# Nanobody design against UPF0102 protein NLF92_03020

The target was UPF0102 protein NLF92_03020 from Alteromonadaceae.

Target sequence: MAQNNAQFAYARGLLVEQKVARYLQSKGLILVTQNFSAKCGEIDLVMRDKATWVFVEVKYRKKGSHGTALEQFTAQKRRKLTAAIYVFMAKYNLNPNHVEHRIDLVAIDGNKARWLTSI

Starting nanobody, numbered sequentially along the chain: EVQLQASGGGFVQPGGSLRLSCAASGYTFNFLFMGWFRQAPGKEREFVSAIDLFNDETTYYADSVKGRFTISRDNSKNTVYLQMNSLRAEDTATYYCAPFVLERAGSGSGAEDYWGQGTQVTVSS

The two are predicted to dock like this:
Amino acid sequence: MAQNNAQFAYARGLLVEQKVARYLQSKGLILVTQNFSAKCGEIDLVMRDKATWVFVEVKYRKKGSHGTALEQFTAQKRRKLTAAIYVFMAKYNLNPNHVEHRIDLVAIDGNKARWLTSI
Amino acid sequence: EVQLQASGGGFVQPGGSLRLSCAASGYTFNFLFMGWFRQAPGKEREFVSAIDLFNDETTYYADSVKGRFTISRDNSKNTVYLQMNSLRAEDTATYYCAPFVLERAGSGSGAEDYWGQGTQVTVSS
Repeated sequence: MAQNNAQFAYARGLLVEQKVARYLQSKGLILVTQNFSAKCGEIDLVMRDKATWVFVEVKYRKKGSHGTALEQFTAQKRRKLTAAIYVFMAKYNLNPNHVEHRIDLVAIDGNKARWLTSI
Repeated sequence: EVQLQASGGGFVQPGGSLRLSCAASGYTFNFLFMGWFRQAPGKEREFVSAIDLFNDETTYYADSVKGRFTISRDNSKNTVYLQMNSLRAEDTATYYCAPFVLERAGSGSGAEDYWGQGTQVTVSS
């Protein structure tokens, strides 16, 4: 199980984030942009689910570490993501108090990716 | 339930060719890629090649096999192929196919990895 991490690290070079975006689109989400970058952090995917803005983090399990990719999505990492989301919303004139938004996680462990909504 | 059947291995001389098949049975809607991996005795399993299963047929290859191996798919038979040409002794390994799977969390599926039986490829003079 942990032995597959090297194989999956190679798969990261296959632009797995792009394929995750296409899968989420097949489930009805609309892709707005990818790899939004700010000084405070980054957003892997920005999508829409009807009126809701969906900010997606694609998280790989760290090589040789304990815990799943979900367990490694710490409060610190969430705080950086949230800060980047607010930069994004300000740039596009979106008021966070008036616009529905959520954070989704795609947690990658081995050859399996799990999509968790509203984390 | 999804089951994977890898086949087509055998003995071949250096410079020879083999074609591997990976047939999937059951529902595969959530497979993003199908990949080939190989494992020689005493070594870790390594990536060989992959192909996109649901859009543009994008293919991927490890550097060690580029130009010699070709991955393809036949959606009508739910099968992925690996054409291996110009085989070398270092290609000797058990070859496995496995998907990269995306699914909604909390489904209760509990599925580990989707690995089938491997097929042995032996390249020897």

All structures and all effects of sequence changes were inferred by computational prediction rather than measured.

## Candidate 1

When F29S and F100Y were introduced into the binder, binding was predicted to weaken. In the starting design, Phe29 in CDR1 only grazed target Lys27, whereas Phe100 in CDR3 packed against target Val16, Ile108, Asn111 and Ala113. The candidate could not be placed reliably on the target, so the effects of the smaller side chain and the added hydroxyl were unclear. The starting design remained the incumbent, the best design so far.

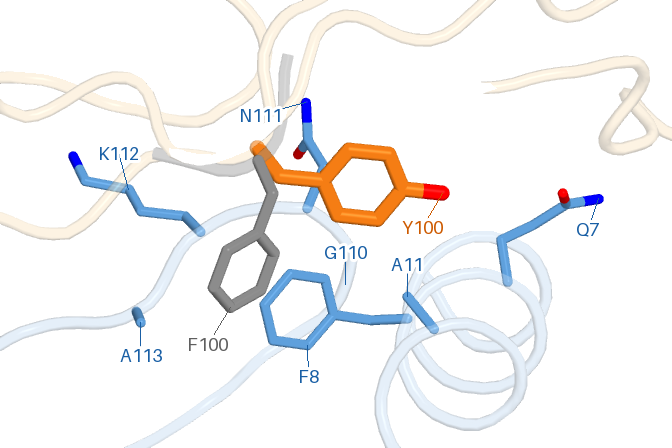
F100Y is shown near target Ala11, Asn111 and Ala113, with the old side chain gray, the new one orange and target residues blue. In every panel, a dashed line is a polar contact in that particular model; the text goes by what most predictions agree on, which may be fewer bonds.

## Candidate 2

Modelled binding after S109T and G110Y moved downward relative to the incumbent. In CDR3, Ser109 had made no consistent contact and Gly110 had only brushed target Lys112. No dependable complex emerged. Because so little contact was at stake, the added bulk may instead have restricted the shape of the loop.

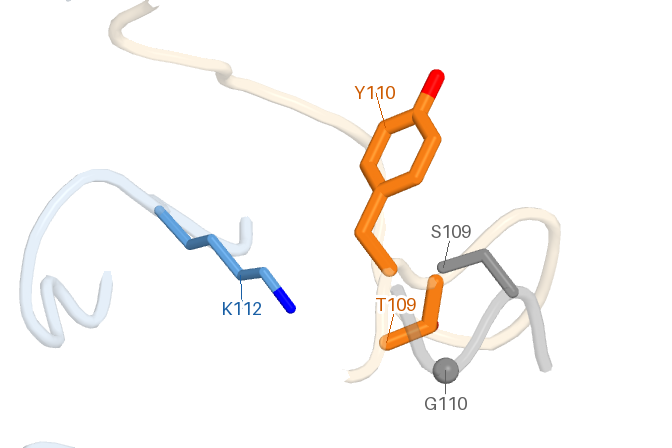
G110Y and S109T are shown with target Lys112.

## Candidate 3

The variant carrying E103V and R104Q was predicted to bind more loosely, and its placement was uncertain. CDR3 residue Glu103 had formed a salt bridge with target Lys112 and backbone hydrogen bonds with target Ala113 and Trp115, while Arg104 lay against that tryptophan. Valine cannot form a salt bridge, and glutamine lacks the reach and charge that suit arginine to an aromatic face. Either change could have been responsible.

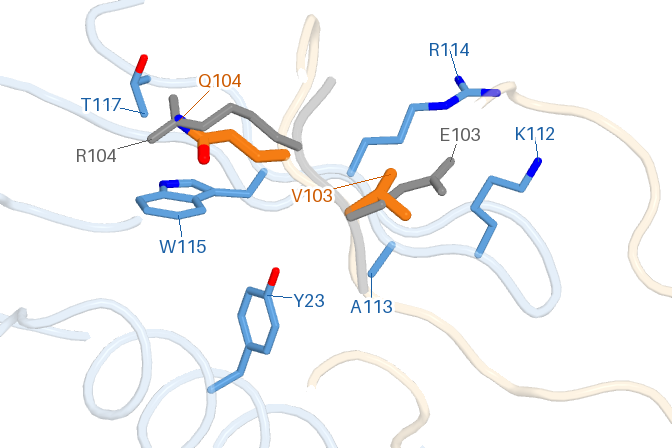
E103V and R104Q are shown beside target Lys112, Ala113 and Trp115.

## Candidate 4

With F29S and A111P in the binder, predicted binding improved. Ser29 lost the marginal CDR1 contact with target Lys27. In CDR3, Pro111 only skimmed target Lys112, to which Ala111 had made a backbone hydrogen bond, and binder Pro99 lost its hydrogen bond to target Asn111. These losses did not explain the gain, although proline may have stiffened the loop usefully. Both substitutions were carried forward in the new incumbent.

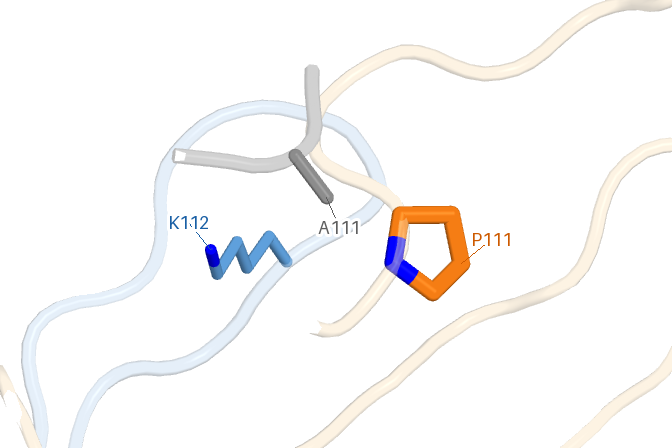
A111P is shown next to target Lys112.

## Candidate 5

According to the model, F33E and L102V moved binding neither up nor down appreciably. Phe33 in CDR1 had packed against target Leu14 and Lys19. Glu33 gave up the leucine but formed salt bridges with target Arg12 and Lys19, and framework Tyr60 shifted from target Leu14 to Leu15 and Lys19. In CDR3, Val102 kept the contacts of Leu102 with target Tyr23 and Ala113. Charge pairing apparently offset the lost hydrophobic packing, and the incumbent was retained.

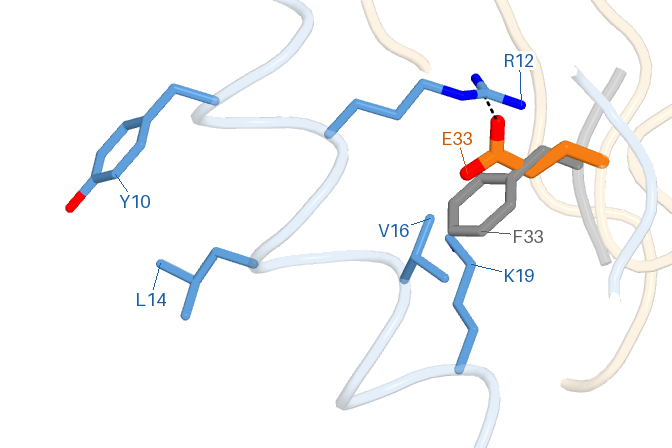
F33E is shown among target Arg12, Leu14 and Lys19.

## Candidate 6

The combination of F33E and E112Y was predicted to bind about on par with the incumbent. Glu33 again paired with target Lys19 and left Leu14, this time touching Phe8. In CDR3, Tyr112 exchanged the salt bridge between Glu112 and target Lys112 for packing against target Lys112 and Arg114. The binder shifted, and framework Phe37 lost target Tyr10. Gains and losses seemed to cancel, and neither substitution was kept.

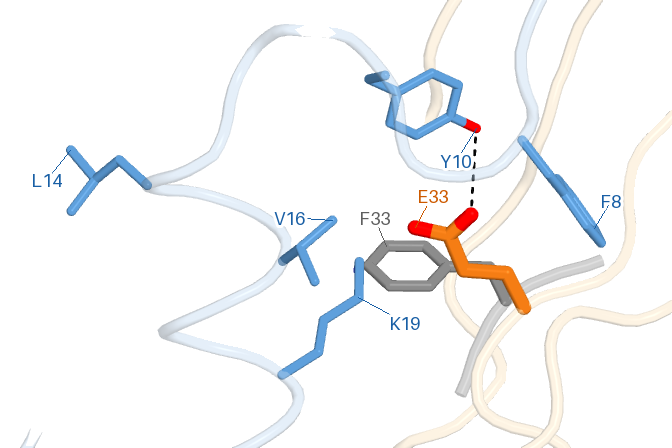
F33E is shown with target Phe8, Leu14 and Lys19.

## Candidate 7

When F100Y and L102I were introduced into CDR3, binding was predicted to improve. The binder settled into a different position. Tyr100 left several contacts of Phe100, including target Val16 and Ile108, to pack against target Leu14, Leu15 and Asn111 and hydrogen-bond to the backbone of target Arg12. Ile102 retained target Tyr23 and Ala113, added Val20, and made a backbone hydrogen bond to that tyrosine. Binder Phe33 also gained target Leu15.

Tyrosine offered both a ring and a polar anchor, while branched isoleucine appeared to fit between the target's helix and strand. F100Y and F29S had fared poorly together in candidate 1, yet both were present here, so their effects evidently depended on the surrounding sequence. This candidate became the incumbent.

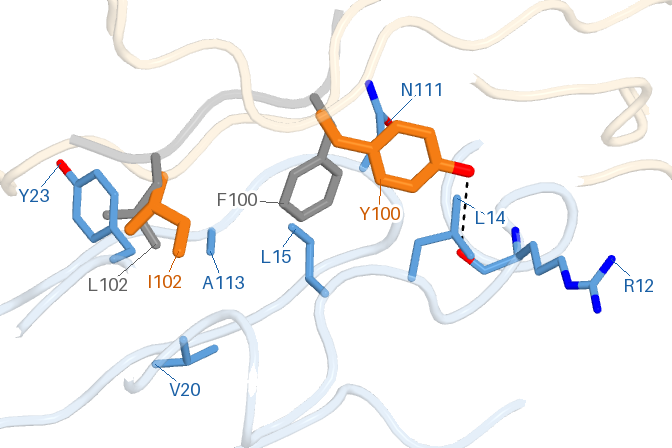
F100Y and L102I are shown with target Arg12, Leu14, Leu15, Val20 and Tyr23.

## Candidate 8

Computed binding after Y100A and S109D moved downward. Ala100 lost the hydrogen bond to target Arg12 and the packing against target Leu14 and Asn111. It kept target Leu15, and target Tyr10 formed new hydrogen bonds to the binder backbone, but these apparently did not compensate. Since CDR3 position 109 made no lasting contact before or after, removal of the ring was the likelier cause.

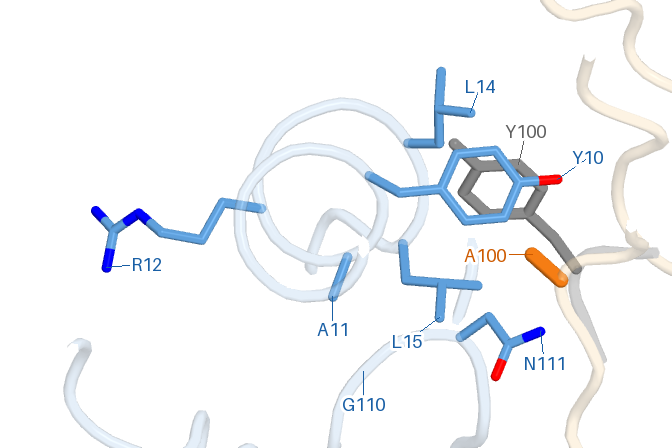
Y100A is shown among target Tyr10, Arg12, Leu14, Leu15 and Asn111.

## Candidate 9

The variant with F33M and G110K was modelled as roughly equal to the incumbent in binding. Met33 preserved the packing of Phe33 against target Leu14, Leu15 and Lys19, suggesting that a flexible hydrophobic chain could stand in for the ring. Lys110, like the glycine before it, did not engage the target. Some contacts with target Tyr10 and Tyr23 lapsed elsewhere, and the incumbent stood.

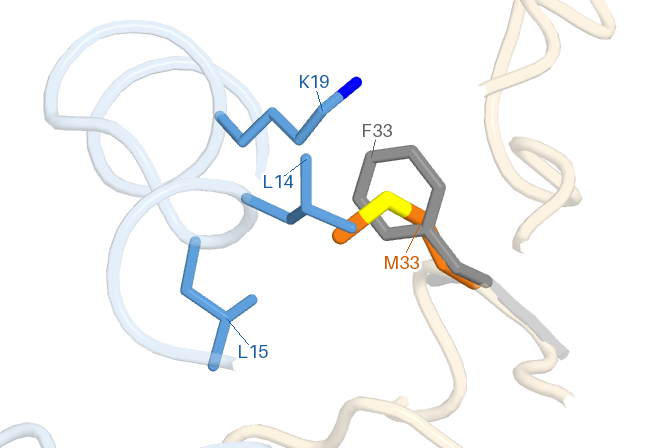
F33M is shown against target Leu14, Leu15 and Lys19.

## Candidate 10

Introducing I102Y and D113Q was predicted to weaken binding greatly, and no reliable complex was obtained. Ile102 had nestled among target Val20, Tyr23 and Ala113, whereas Asp113, also in CDR3, had scarcely reached target Gln7. A plausible reading was that tyrosine was too large for a space that had accepted leucine, valine and isoleucine.

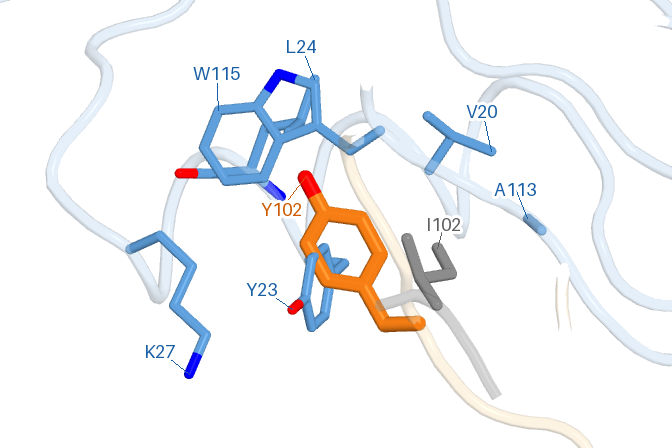
I102Y is laid onto the earlier design's pose, near target Val20, Tyr23 and Ala113.

## Candidate 11

In the model, binding after P99T and V101L fell sharply. The CDR3 backbone had hydrogen-bonded to target Asn111 at Pro99 and to target Asn111 and Ala113 at Val101, which also packed against target Lys112. The candidate had no well-defined placement. Proline restricts the backbone and β-branched valine favors an extended strand, so replacing them may have disturbed the geometry needed for this pairing.

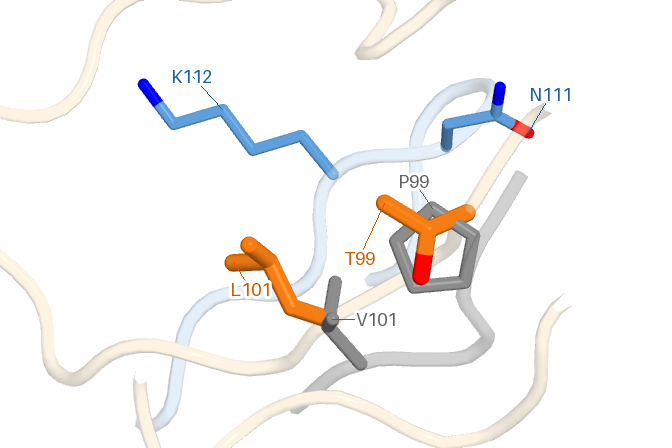
V101L and P99T are shown beside target Asn111 and Lys112.

## Candidate 12

The F33N and A98S variant was predicted to bind far more loosely and could not be positioned with confidence. Phe33 had covered target Leu14, Leu15 and Lys19, while Ala98 in CDR3 had made only glancing contact with target Asn111. Asparagine offered neither the hydrophobic surface of methionine nor the charge of glutamate, which may explain why it fared worse than both. An effect of Ser98 on the base of the loop could not be excluded.

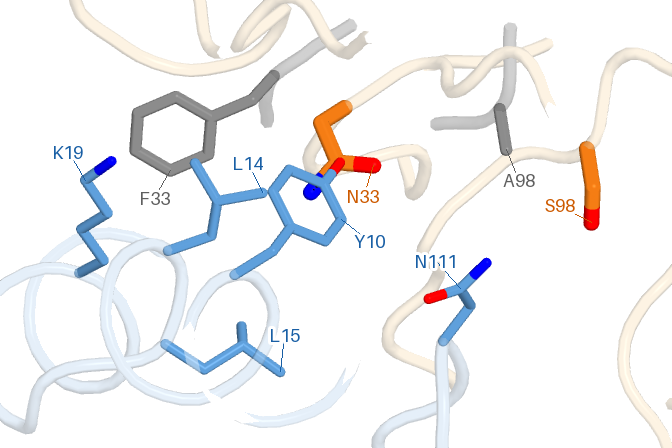
F33N and A98S are shown with target Leu14, Leu15, Lys19 and Asn111.

## Candidate 13

When L32T and I102K were introduced, predicted binding became much weaker, with no trustworthy pose. Leu32 in CDR1 had packed against target Leu15 and Tyr23, and Ile102 had met the same tyrosine along with target Val20 and Ala113. Threonine reduced the nonpolar surface, and lysine brought a charge to a largely hydrophobic site. Both changes probably suited this patch poorly.

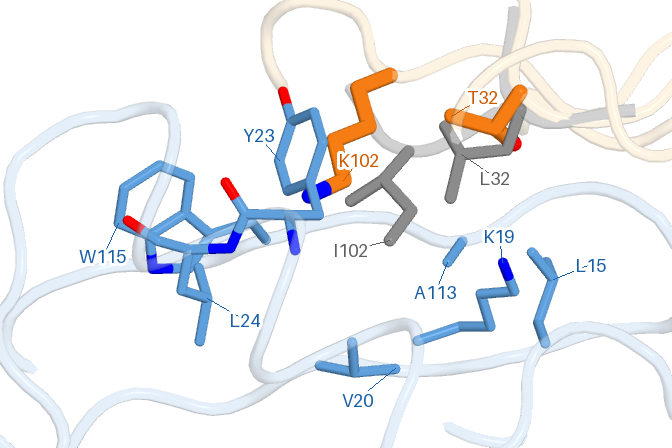
I102K and L32T are laid onto the earlier design's pose, near target Leu15, Val20 and Tyr23.

## Candidate 14

Modelled binding after N55D and S107P moved strongly upward. Asn55 in CDR2 had hydrogen-bonded to target Lys19. Asp55, similar in size but negatively charged, formed salt bridges with both target Lys19 and Arg22, which lie about one helical turn apart. Binder Leu32 and Ala105 also gained packing against target Lys19 and Arg114, respectively.

Charge complementarity was the most apparent explanation. CDR3 position 107 made no persistent contact as serine or proline, but a stiffer loop could have contributed. Both substitutions passed into the new incumbent.

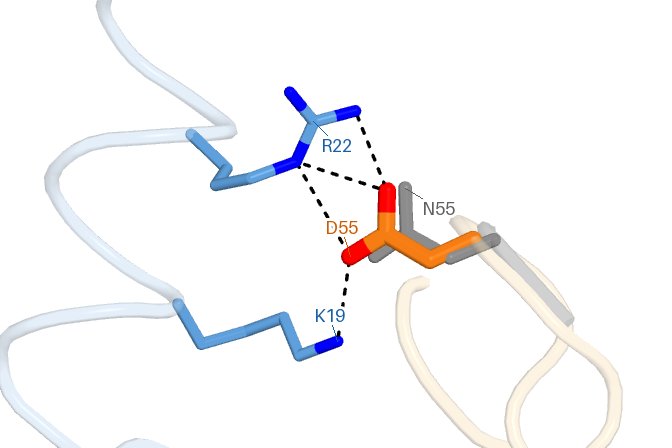
N55D is shown with target Lys19 and Arg22.

## Candidate 15

The variant bearing F33L and F54Y was predicted to be a looser binder than the incumbent. Leu33 kept target Leu14 and Lys19 but no longer reached Leu15. In CDR2, Phe54 had packed against target Arg22, Tyr23 and Ser26, of which Tyr54 retained only the arginine. Binder Asp55 also lost its salt bridge to target Lys19. The reduced coverage of the helix and adjoining loop probably accounted for the decline.

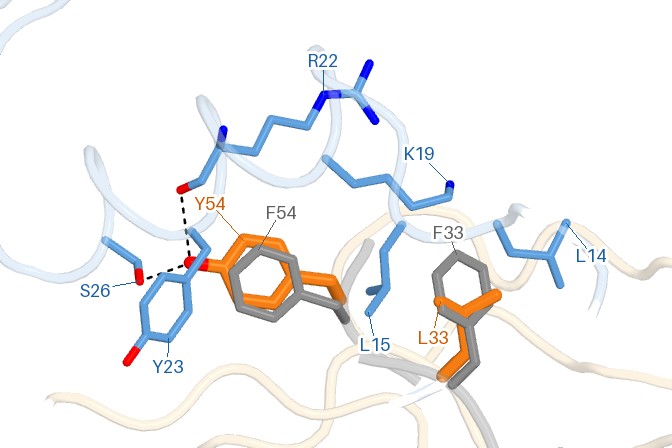
F54Y and F33L are shown with target Leu14, Leu15, Lys19, Arg22, Tyr23 and Ser26.

## Candidate 16

With N30S and P99E in the binder, binding was predicted to weaken severely, and the model found no convincing arrangement. Asn30 in CDR1 had made no regular contact, whereas the backbone of Pro99 had bonded to target Asn111. As in candidate 11, losing the proline may have unsettled the start of the CDR3 strand, although neither candidate tested this alone.

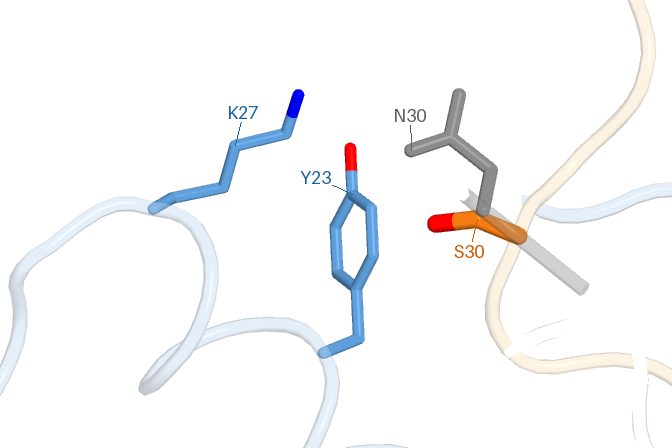
N30S is shown near target Tyr23 and Lys27.

## Candidate 17

By the model's estimate, D55E and E103D left binding essentially level. The longer Glu55 still bridged target Lys19 and Arg22, suggesting that charge mattered more than length there. The shorter Asp103 kept the backbone hydrogen bonds to target Ala113 and Trp115, which do not directly involve its side chain. Binder Phe54 gained contact with target Lys19, but the incumbent was not displaced.

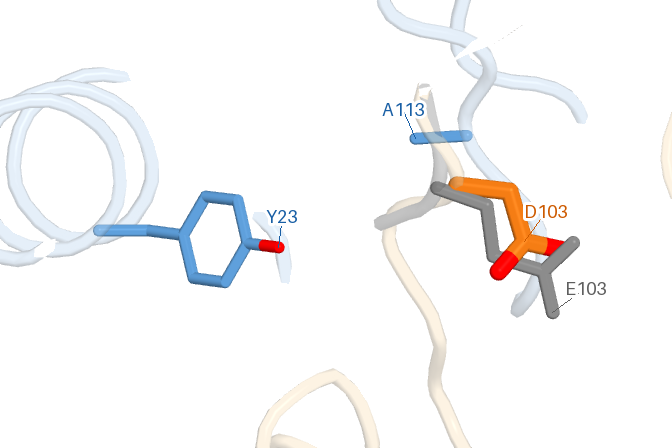
E103D is shown with target Tyr23 and Ala113.

## Candidate 18

The R104G and D113G variant was predicted to bind much more loosely, and its position on the target was unresolved. Arg104 had lain against target Trp115 and Thr117, while Asp113 had only just reached target Lys112. Glycine removed the arginine's packing surface, and two glycines probably made CDR3 more flexible. Glutamine at position 104 had also accompanied a decline, consistent with a preference for arginine.

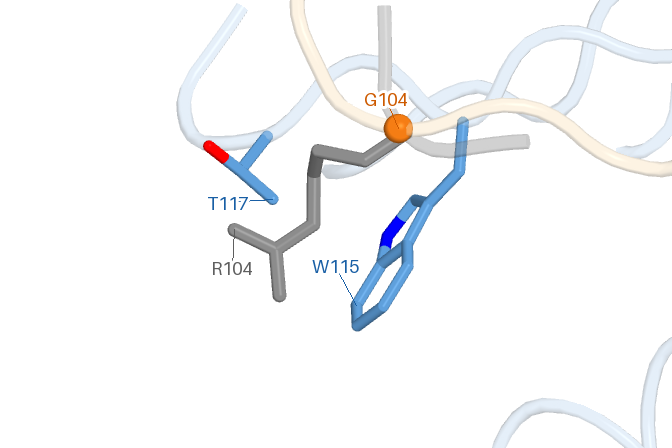
R104G is shown beside target Trp115 and Thr117.

## The final design and what the predictions favored

Candidate 14 was the best design overall. It carried F29S, N55D, F100Y, L102I, S107P and A111P, had a confidently modelled interface, and was predicted to bind far better than the starting nanobody.

Final sequence: EVQLQASGGGFVQPGGSLRLSCAASGYTSNFLFMGWFRQAPGKEREFVSAIDLFDDETTYYADSVKGRFTISRDNSKNTVYLQMNSLRAEDTATYYCAPYVIERAGPGSGPEDYWGQGTQVTVSS

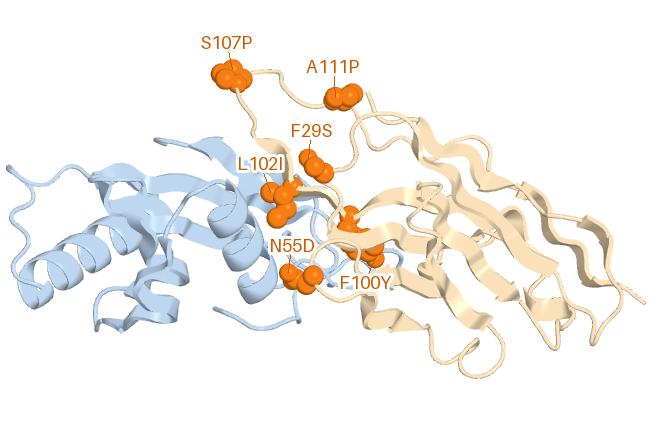
The whole final complex is shown with the target pale blue, the binder pale orange and the side chains that differ from the start as orange spheres.

The predictions favored an extended CDR3 whose backbone paired with target Asn111, Ala113 and Trp115 through binder positions 99, 101, 103 and 105. Pro99 and Val101 appeared to support this shape, and Arg104 covered target Trp115 and Thr117. Position 100 suited tyrosine, packed against target Leu14 and Leu15 and hydrogen-bonded to the nearby backbone. Position 102 suited a branched aliphatic side chain, with isoleucine fitting among target Val20, Tyr23 and Ala113.

At the target helix, the predictions favored negative charge facing Lys19 and Arg22, supplied by binder Asp52 and either aspartate or glutamate at position 55. Binder Leu32, Phe33 and Phe54 provided the surrounding hydrophobic packing, although position 33 also tolerated methionine and, in an earlier design, glutamate. Framework Phe37, Arg45, Phe47 and Tyr60 completed the interface along the target loop from Tyr10 to Leu14.

The changes to avoid were replacing Pro99, Val101 or Arg104, truncating Tyr100, placing an aromatic or charged residue at position 102, and putting small, neutral polar residues at positions 32 or 33. Because every candidate carried two substitutions, these single-position preferences remained inferences from the predictions.